Side-chain recognition between a minibinder and a Candidatus Accumulibacter protein

The target was a polyhydroxyalkanoic acid system family protein from Candidatus Accumulibacter, or possibly one domain of it: MSDIIIRRQHGKSLAEARASAEHMAAELKEEFDLDYIWIGNVMRFKRPGVAGELSVNDQTVALNIRLGLLLFALKPAIEREIHRFFDENFPS

The starting design was a 63-residue minibinder: DEEEEFSFSEFLEAFEEFAEESGNPEKFVEAFESGNFEEVYELFSDHPEMRELFERFYRRFMQ

A model of the two together, with the target as the first chain:
């Protein structure tokens, strides 16, 4: 079950949406030390205490993040920063 | 004031390391969930670096 869920219609081409996702991933790595890999059009994130996925298709982008017990206590702060990065890369 | 910029990765790494070294990470979870600044502040009594990071975190996110 995901602790942070964001879904949005991106209004871009798939290629543009993948590029925005890559930029966001770089920011997440810088800010949260999240490593990532692409498996098709799904980006999988991980670090100790955090795991998640970002999915992109022709119409939507969806982010799902799961937090371990200790970091769950910080969820409001983490979610606020995740939303900020998401809004910057996928504005609506 | 650029010195007040908060780094989540710095805080998270220090917090996880400190909680693990304490041997009782559940105490920290309970303190944070309570929203009681004094309770969390006291958990860092021997760690001035962690106290400073927590004060920045608290002012930004837990008012």
């Amino acid at each position: 079950m995901s602790d942070i869920i964001i879904r949005r219609q991106h209004g871009k081409s798939l290629a543009e949406a993948r590029a925005s996702a890559e930029h966001m991933a770089a920011e997440l790595k810088e800010e949260f030390d999240l490593d990532y890999i692409w498996i098709g059009n799904v980006m999988r994130f991980k670090r100790p205490g955090v795991a998640g996925e970002l999915s992109v298709n022709d119409q939507t982008v969806a982010l799902n993040i799961r937090l371990g017990l200790l970091l769950f206590a910080l969820k409001p702060a983490i979610e606020r920063e995740i939303h900020r990065f998401f809004d910057e890369n996928f504005p609506s | 004031d650029e010195e007040e910029e908060f780094s989540f990765s710095e805080f998270l790494e220090a917090f996880e390391e400190f909680a693990e070294e304490s041997g009782n990470p559940e105490k920290f979870v309970e303190a944070f969930e309570s929203g009681n600044f004094e309770e969390v502040y006291e958990l860092f009594s021997d760690h001035p670096e962690m106290r400073e990071l927590f004060e920045r975190f608290y002012r930004r996110f837990m008012q």

The site centred on a nonpolar helical stretch of the target comprising Leu69, Leu70, Leu71, Phe72, Ala73, Leu74 and Ala77, together with Phe32. Around it lay Glu30, Glu31, Asp33, Arg80, Glu81 and the strand residue Arg47, followed by Pro48 and Gly49 in a loop. The binder met this surface with helices 1, 2 and 4.

The structures and binding effects described here are plausible, but all were computed and none was measured. Each candidate was compared with its parent, the best design up to that point.

1. Phe61Tyr, in binder helix 4, raised predicted affinity. Both rings rested against target Ala77, Arg80 and Glu81, but tyrosine also formed a hydrogen bond to Glu81. Its hydroxyl probably suited this charged border, adding a polar contact without sacrificing packing. The mutation was carried forward.

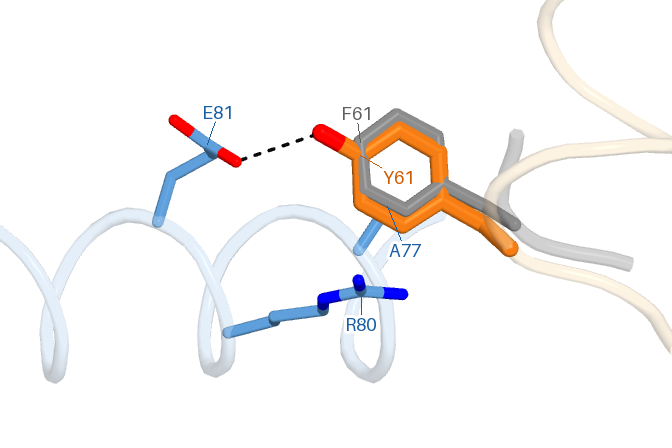
Phe61Tyr beside target Ala77, Arg80 and Glu81, with the old side chain in gray, the new one in orange and target residues in blue. These views use one predicted model apiece and draw its polar contacts as dashes; the discussion ignores those that don't recur across predictions.

2. With Ser9Asn, in helix 1, the candidate underperformed in silico. The parent's serine only grazed target Glu30 and Glu31, and the mutant could not be placed reliably, so the contacts left the decline unexplained. Serine stayed.

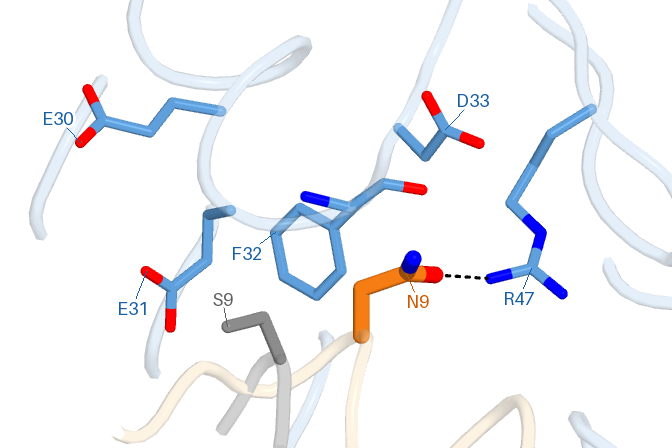
Ser9Asn near target Glu30, Glu31, Phe32, Asp33 and Arg47.

3. Predicted affinity was lower after Tyr61Val. No dependable model of the complex emerged, but a short, branched valine presumably could neither match the ring's reach across target Ala77, Arg80 and Glu81 nor replace its hydrogen bond. Tyrosine was retained.

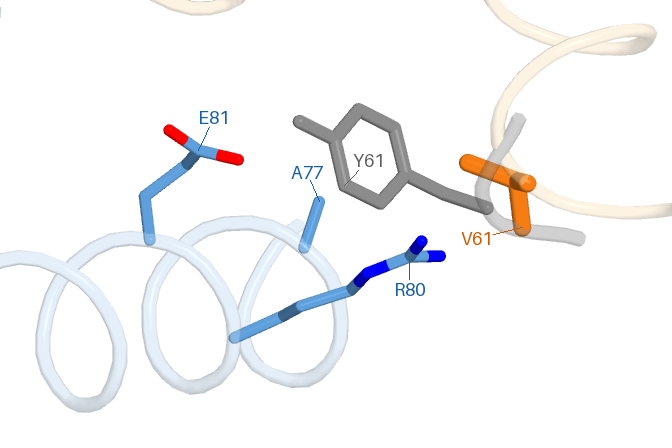
Tyr61Val laid onto the parent's pose, with target Ala77, Arg80 and Glu81.

4. The Phe15Met candidate underperformed by a wide margin in silico and was dropped. The parent's ring extended from helix 1 onto target Leu70 and Leu74. The mutant's placement was uncertain, but a broad, rigid ring may cover these leucines better than a flexible chain, even a nonpolar one.

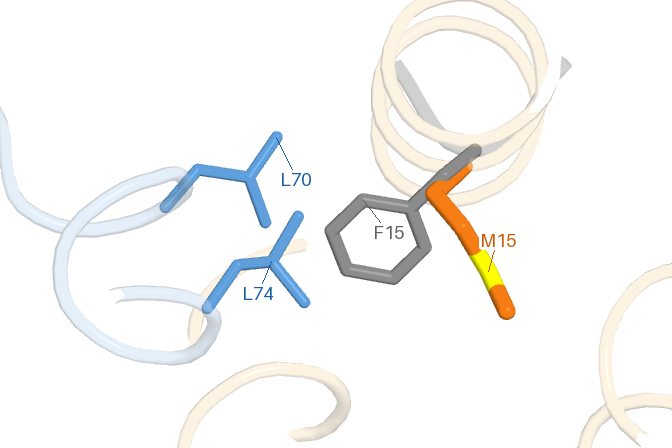
Phe15Met superimposed on the parent's pose, beside target Leu70 and Leu74.

5. Val29Ala and Tyr61Arg together gave much lower predicted affinity. In the parent, Val29 of helix 2 nestled against target Leu69, Leu70 and Ala73, while Tyr61 bonded to target Glu81. Alanine may have left a gap, and arginine may have been repelled by target Arg80. With two mutations and no trustworthy structure, the loss could not be apportioned. Neither was kept.

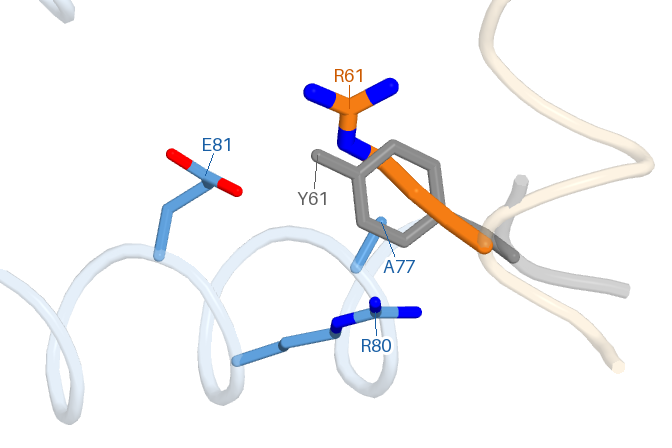
Tyr61Arg laid onto the parent's pose, near target Ala77, Arg80 and Glu81.

6. Phe57Leu, in helix 4, sharply lowered predicted affinity. The phenylalanine had lain against target Leu74 and Ala77. The smaller leucine perhaps failed to fill that space, although its position could not be established. The parent stood.

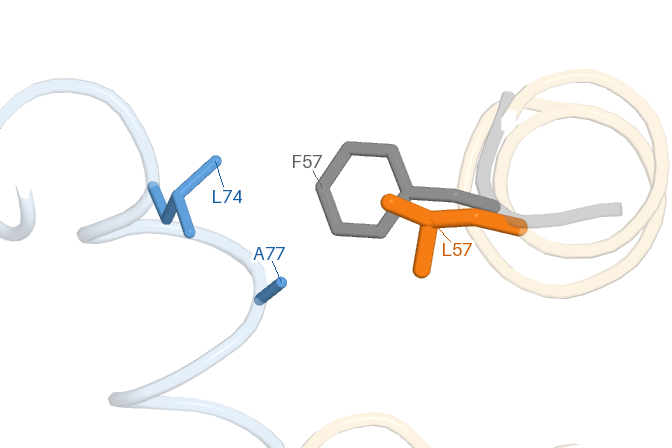
Phe57Leu overlaid on the parent's pose, with target Leu74 and Ala77.

7. A candidate combining Glu16Asp and Phe57Met underperformed in silico and was set aside. Binder Glu16, in helix 1, had formed a salt bridge with target Arg47 and touched Leu70 and Leu71. Aspartate's shorter reach or the missing ring at binder position 57 could have been responsible; the modelled complex was too uncertain to say.

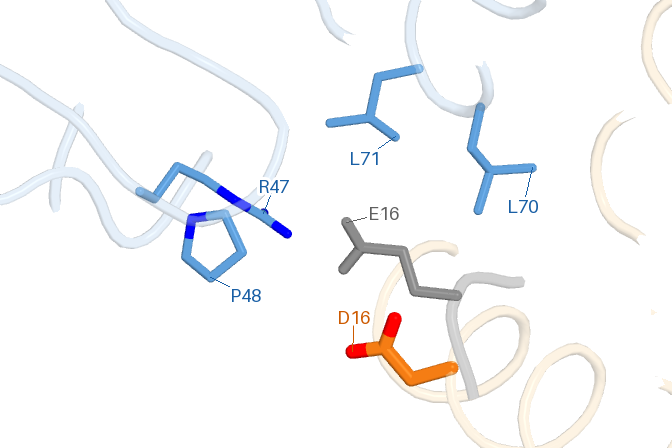
Glu16Asp laid onto the parent's pose, among target Arg47, Pro48, Leu70 and Leu71.

8. For Pro25Asp, in helix 2, predicted affinity was lower. Proline had made only glancing contact with target Leu70, and the mutant had no well-defined placement. A charge beside leucine, or the loss of proline's backbone constraint, might have been unfavorable. Proline remained.

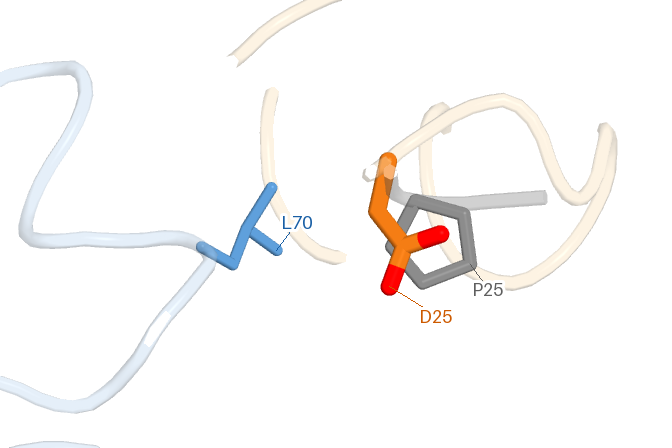
Pro25Asp next to target Leu70.

9. Phe8Met, in helix 1, far outperformed the parent in silico. Methionine touched the same target residues as the ring had (Glu31, Phe32, Ala77, Ile78 and Glu81), and a backbone hydrogen bond to Glu31, present in the starting design, returned. Binder Ser9 gained contact with target Phe32, and binder Leu12 with target Leu71, although helix 4 lost some contacts. The flexible side chain may have let helix 1 settle more closely. This candidate became the parent.

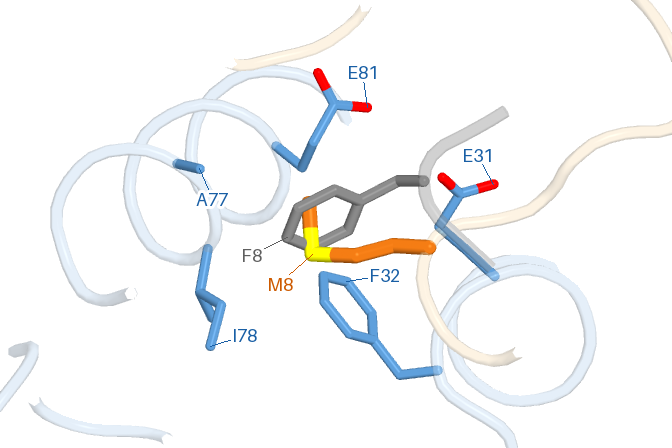
Phe8Met among target Glu31, Phe32, Ala77, Ile78 and Glu81.

10. Ser9Ala left predicted affinity essentially unchanged. Both residues touched target Phe32 and made a backbone-to-backbone hydrogen bond with target Glu31. Such a bond needs no side-chain hydroxyl, which probably explained the tolerance. The parent kept its serine.

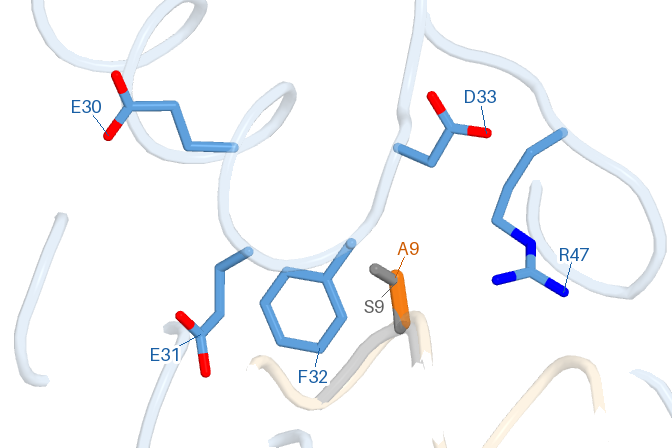
Ser9Ala with target Glu30, Glu31, Phe32, Asp33 and Arg47.

11. When Met8Val was paired with Glu13Gln, predicted affinity was far lower, and both were discarded. Glutamine removed a negative charge from helix 1 near target Asp33, in principle a relief, whereas valine may have been too short to span target Phe32, Ala77 and Ile78 as methionine had. No reliable structure emerged, and the two effects could not be separated.

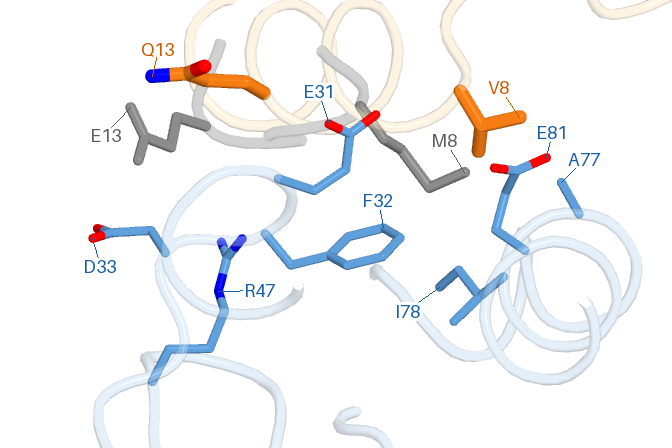
Met8Val and Glu13Gln near target Glu31, Phe32, Asp33, Arg47, Ala77, Ile78 and Glu81.

12. Phe32Met, in the binder's helix 2, underperformed in silico. The ring had covered target Ala73 and Leu74, whereas methionine reached only Leu74. Poorer coverage of this nonpolar patch was a likely cause, and phenylalanine was retained.

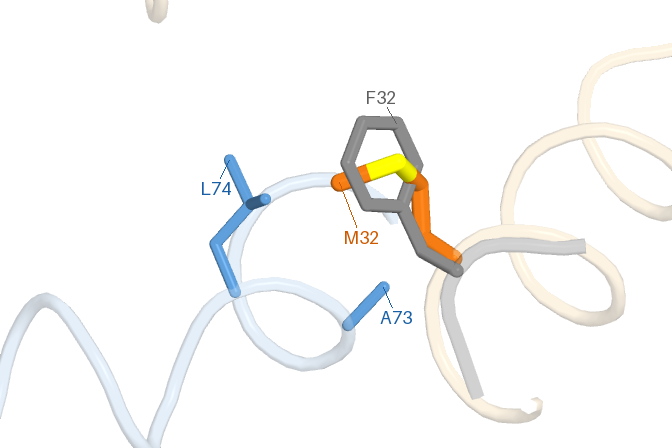
Binder mutation Phe32Met beside target Ala73 and Leu74.

13. The candidate bearing Glu16Gln and Glu33Met outperformed its parent in silico. Binder Gln16 exchanged the salt bridge for hydrogen bonds to target Arg47 and the backbone of Pro48, keeping contact with Leu71 but not Leu70. Unlike a carboxylate, an amide can donate as well as accept hydrogen bonds, which may have suited this spot. Met33, in helix 2, lay against target Ala73 as glutamate had, but without a charge. Either mutation could have supplied the gain, and both were carried forward.

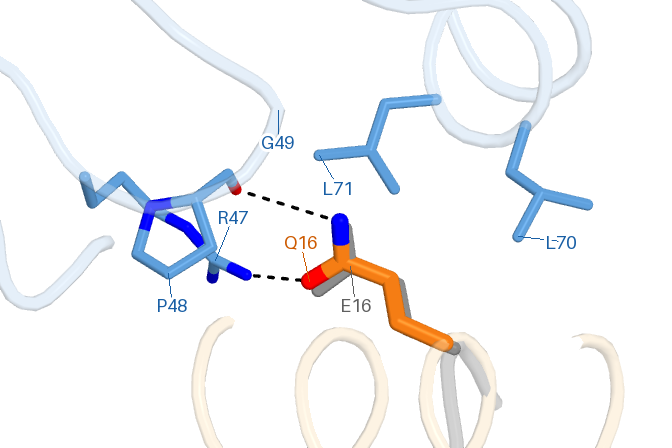
Glu16Gln with target Arg47, Pro48, Gly49, Leu70 and Leu71.

14. Val29Gln lowered predicted affinity greatly. Glutamine formed a hydrogen bond to the backbone of target Leu69 and still touched Leu69 and Ala73, but lost Leu70. Binder Met8 also lost contact with target Ile78 and Glu81. The new bond apparently did not repay the cost of a longer, polar side chain on this nonpolar surface, and valine stayed.

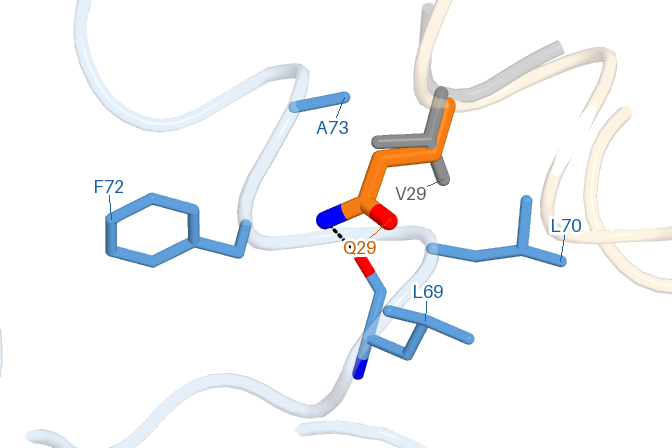
Val29Gln against target Leu69, Leu70, Phe72 and Ala73.

15. With Gln16His, the candidate underperformed heavily in silico. Histidine leaned on target Leu70, giving up the contact with Leu71 and the hydrogen bonds to Arg47 and Pro48. Its ring probably could not reproduce the reach and geometry of the amide, which was kept.

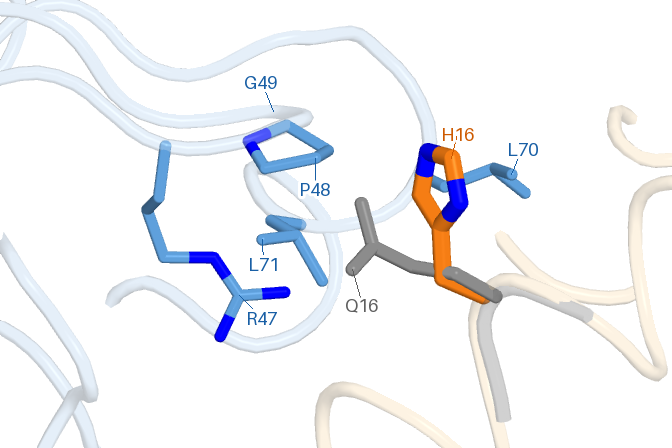
Gln16His near target Arg47, Pro48, Gly49, Leu70 and Leu71.

16. Predicted affinity was higher with Phe15Tyr. The ring still covered target Leu70 and Leu74, and the residue now also met Leu71 and formed a hydrogen bond to the backbone of Leu70. Elsewhere in the binder, Glu20, Phe57 and Arg60 gained contacts, while Met8 and Phe11 lost some. Tyrosine seemed to add a polar anchor while preserving the aromatic face that methionine had lacked. It was adopted.

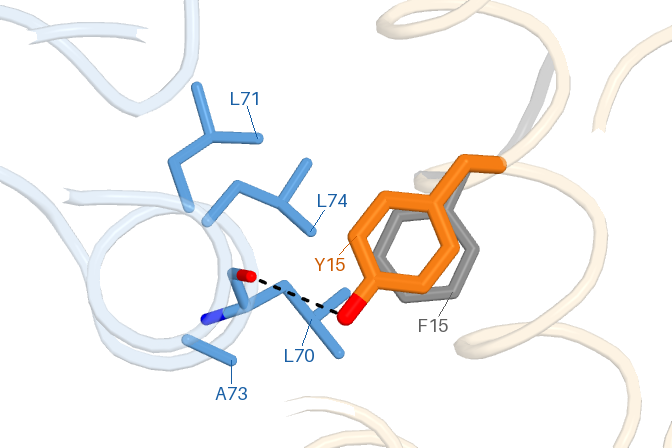
Phe15Tyr beside target Leu70, Leu71, Ala73 and Leu74.

17. Pro25Glu gave much lower predicted affinity and was rejected. Glutamate touched target Leu70, as proline did in this parent, but binder Ser9, Leu12 and Gln16 lost their respective contacts with target Phe32, Leu71 and Leu70. As with aspartate, either the charge or the removal of proline may have disturbed the fit.

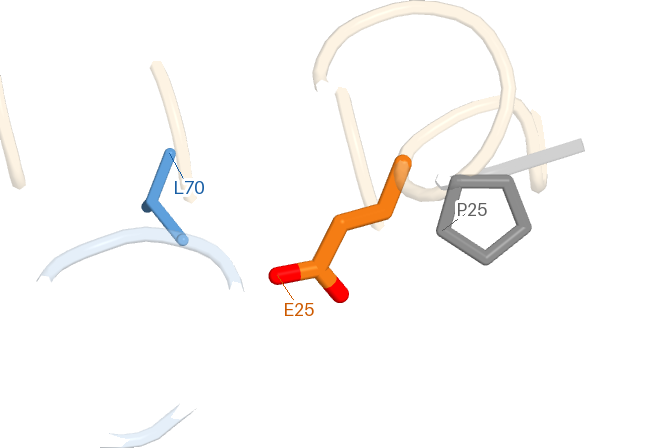
Pro25Glu next to target Leu70.

The best design overall was candidate 16, which carried Phe8Met, Phe15Tyr, Glu16Gln, Glu33Met and Phe61Tyr. Its interface was modelled with confidence, and its predicted affinity was far higher than that of the starting design.

Its sequence was: DEEEEFSMSEFLEAYQEFAEESGNPEKFVEAFMSGNFEEVYELFSDHPEMRELFERFYRRYMQ

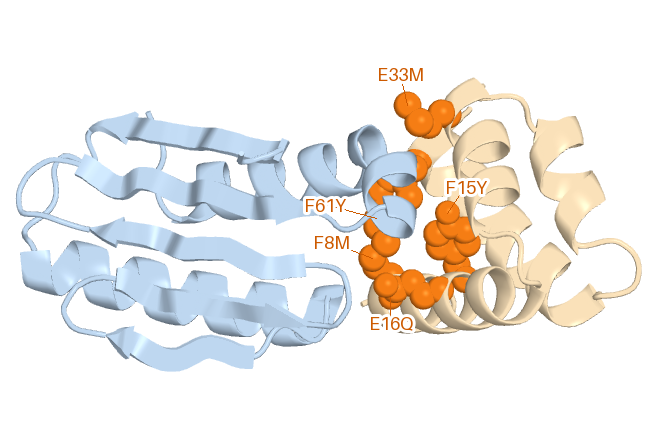
The whole final complex, with the target in pale blue, the binder in pale orange and side chains that differ from the start as orange spheres.

The predictions favored a binder that covered the target's leucine-rich stretch with well-fitted nonpolar groups: aromatic rings at binder positions 15, 32 and 57 around target Leu74, and a compact Val29 and Pro25 beside target Leu70. Near target Glu31 and Phe32, they favored a flexible methionine at binder position 8 and a small serine or alanine at 9, alongside the unvaried Leu12. Tyrosines at 15 and 61 were preferred to phenylalanines, apparently because they added hydrogen bonds while keeping the ring. Binder Gln16, reaching target Arg47 and Pro48, and Met33, over target Ala73, were favored as a pair. The changes that the predictions argued against were slimmer replacements for the rings at 15, 32, 57 and 61, acidic residues at 25, asparagine at 9, histidine at 16 and glutamine at 29.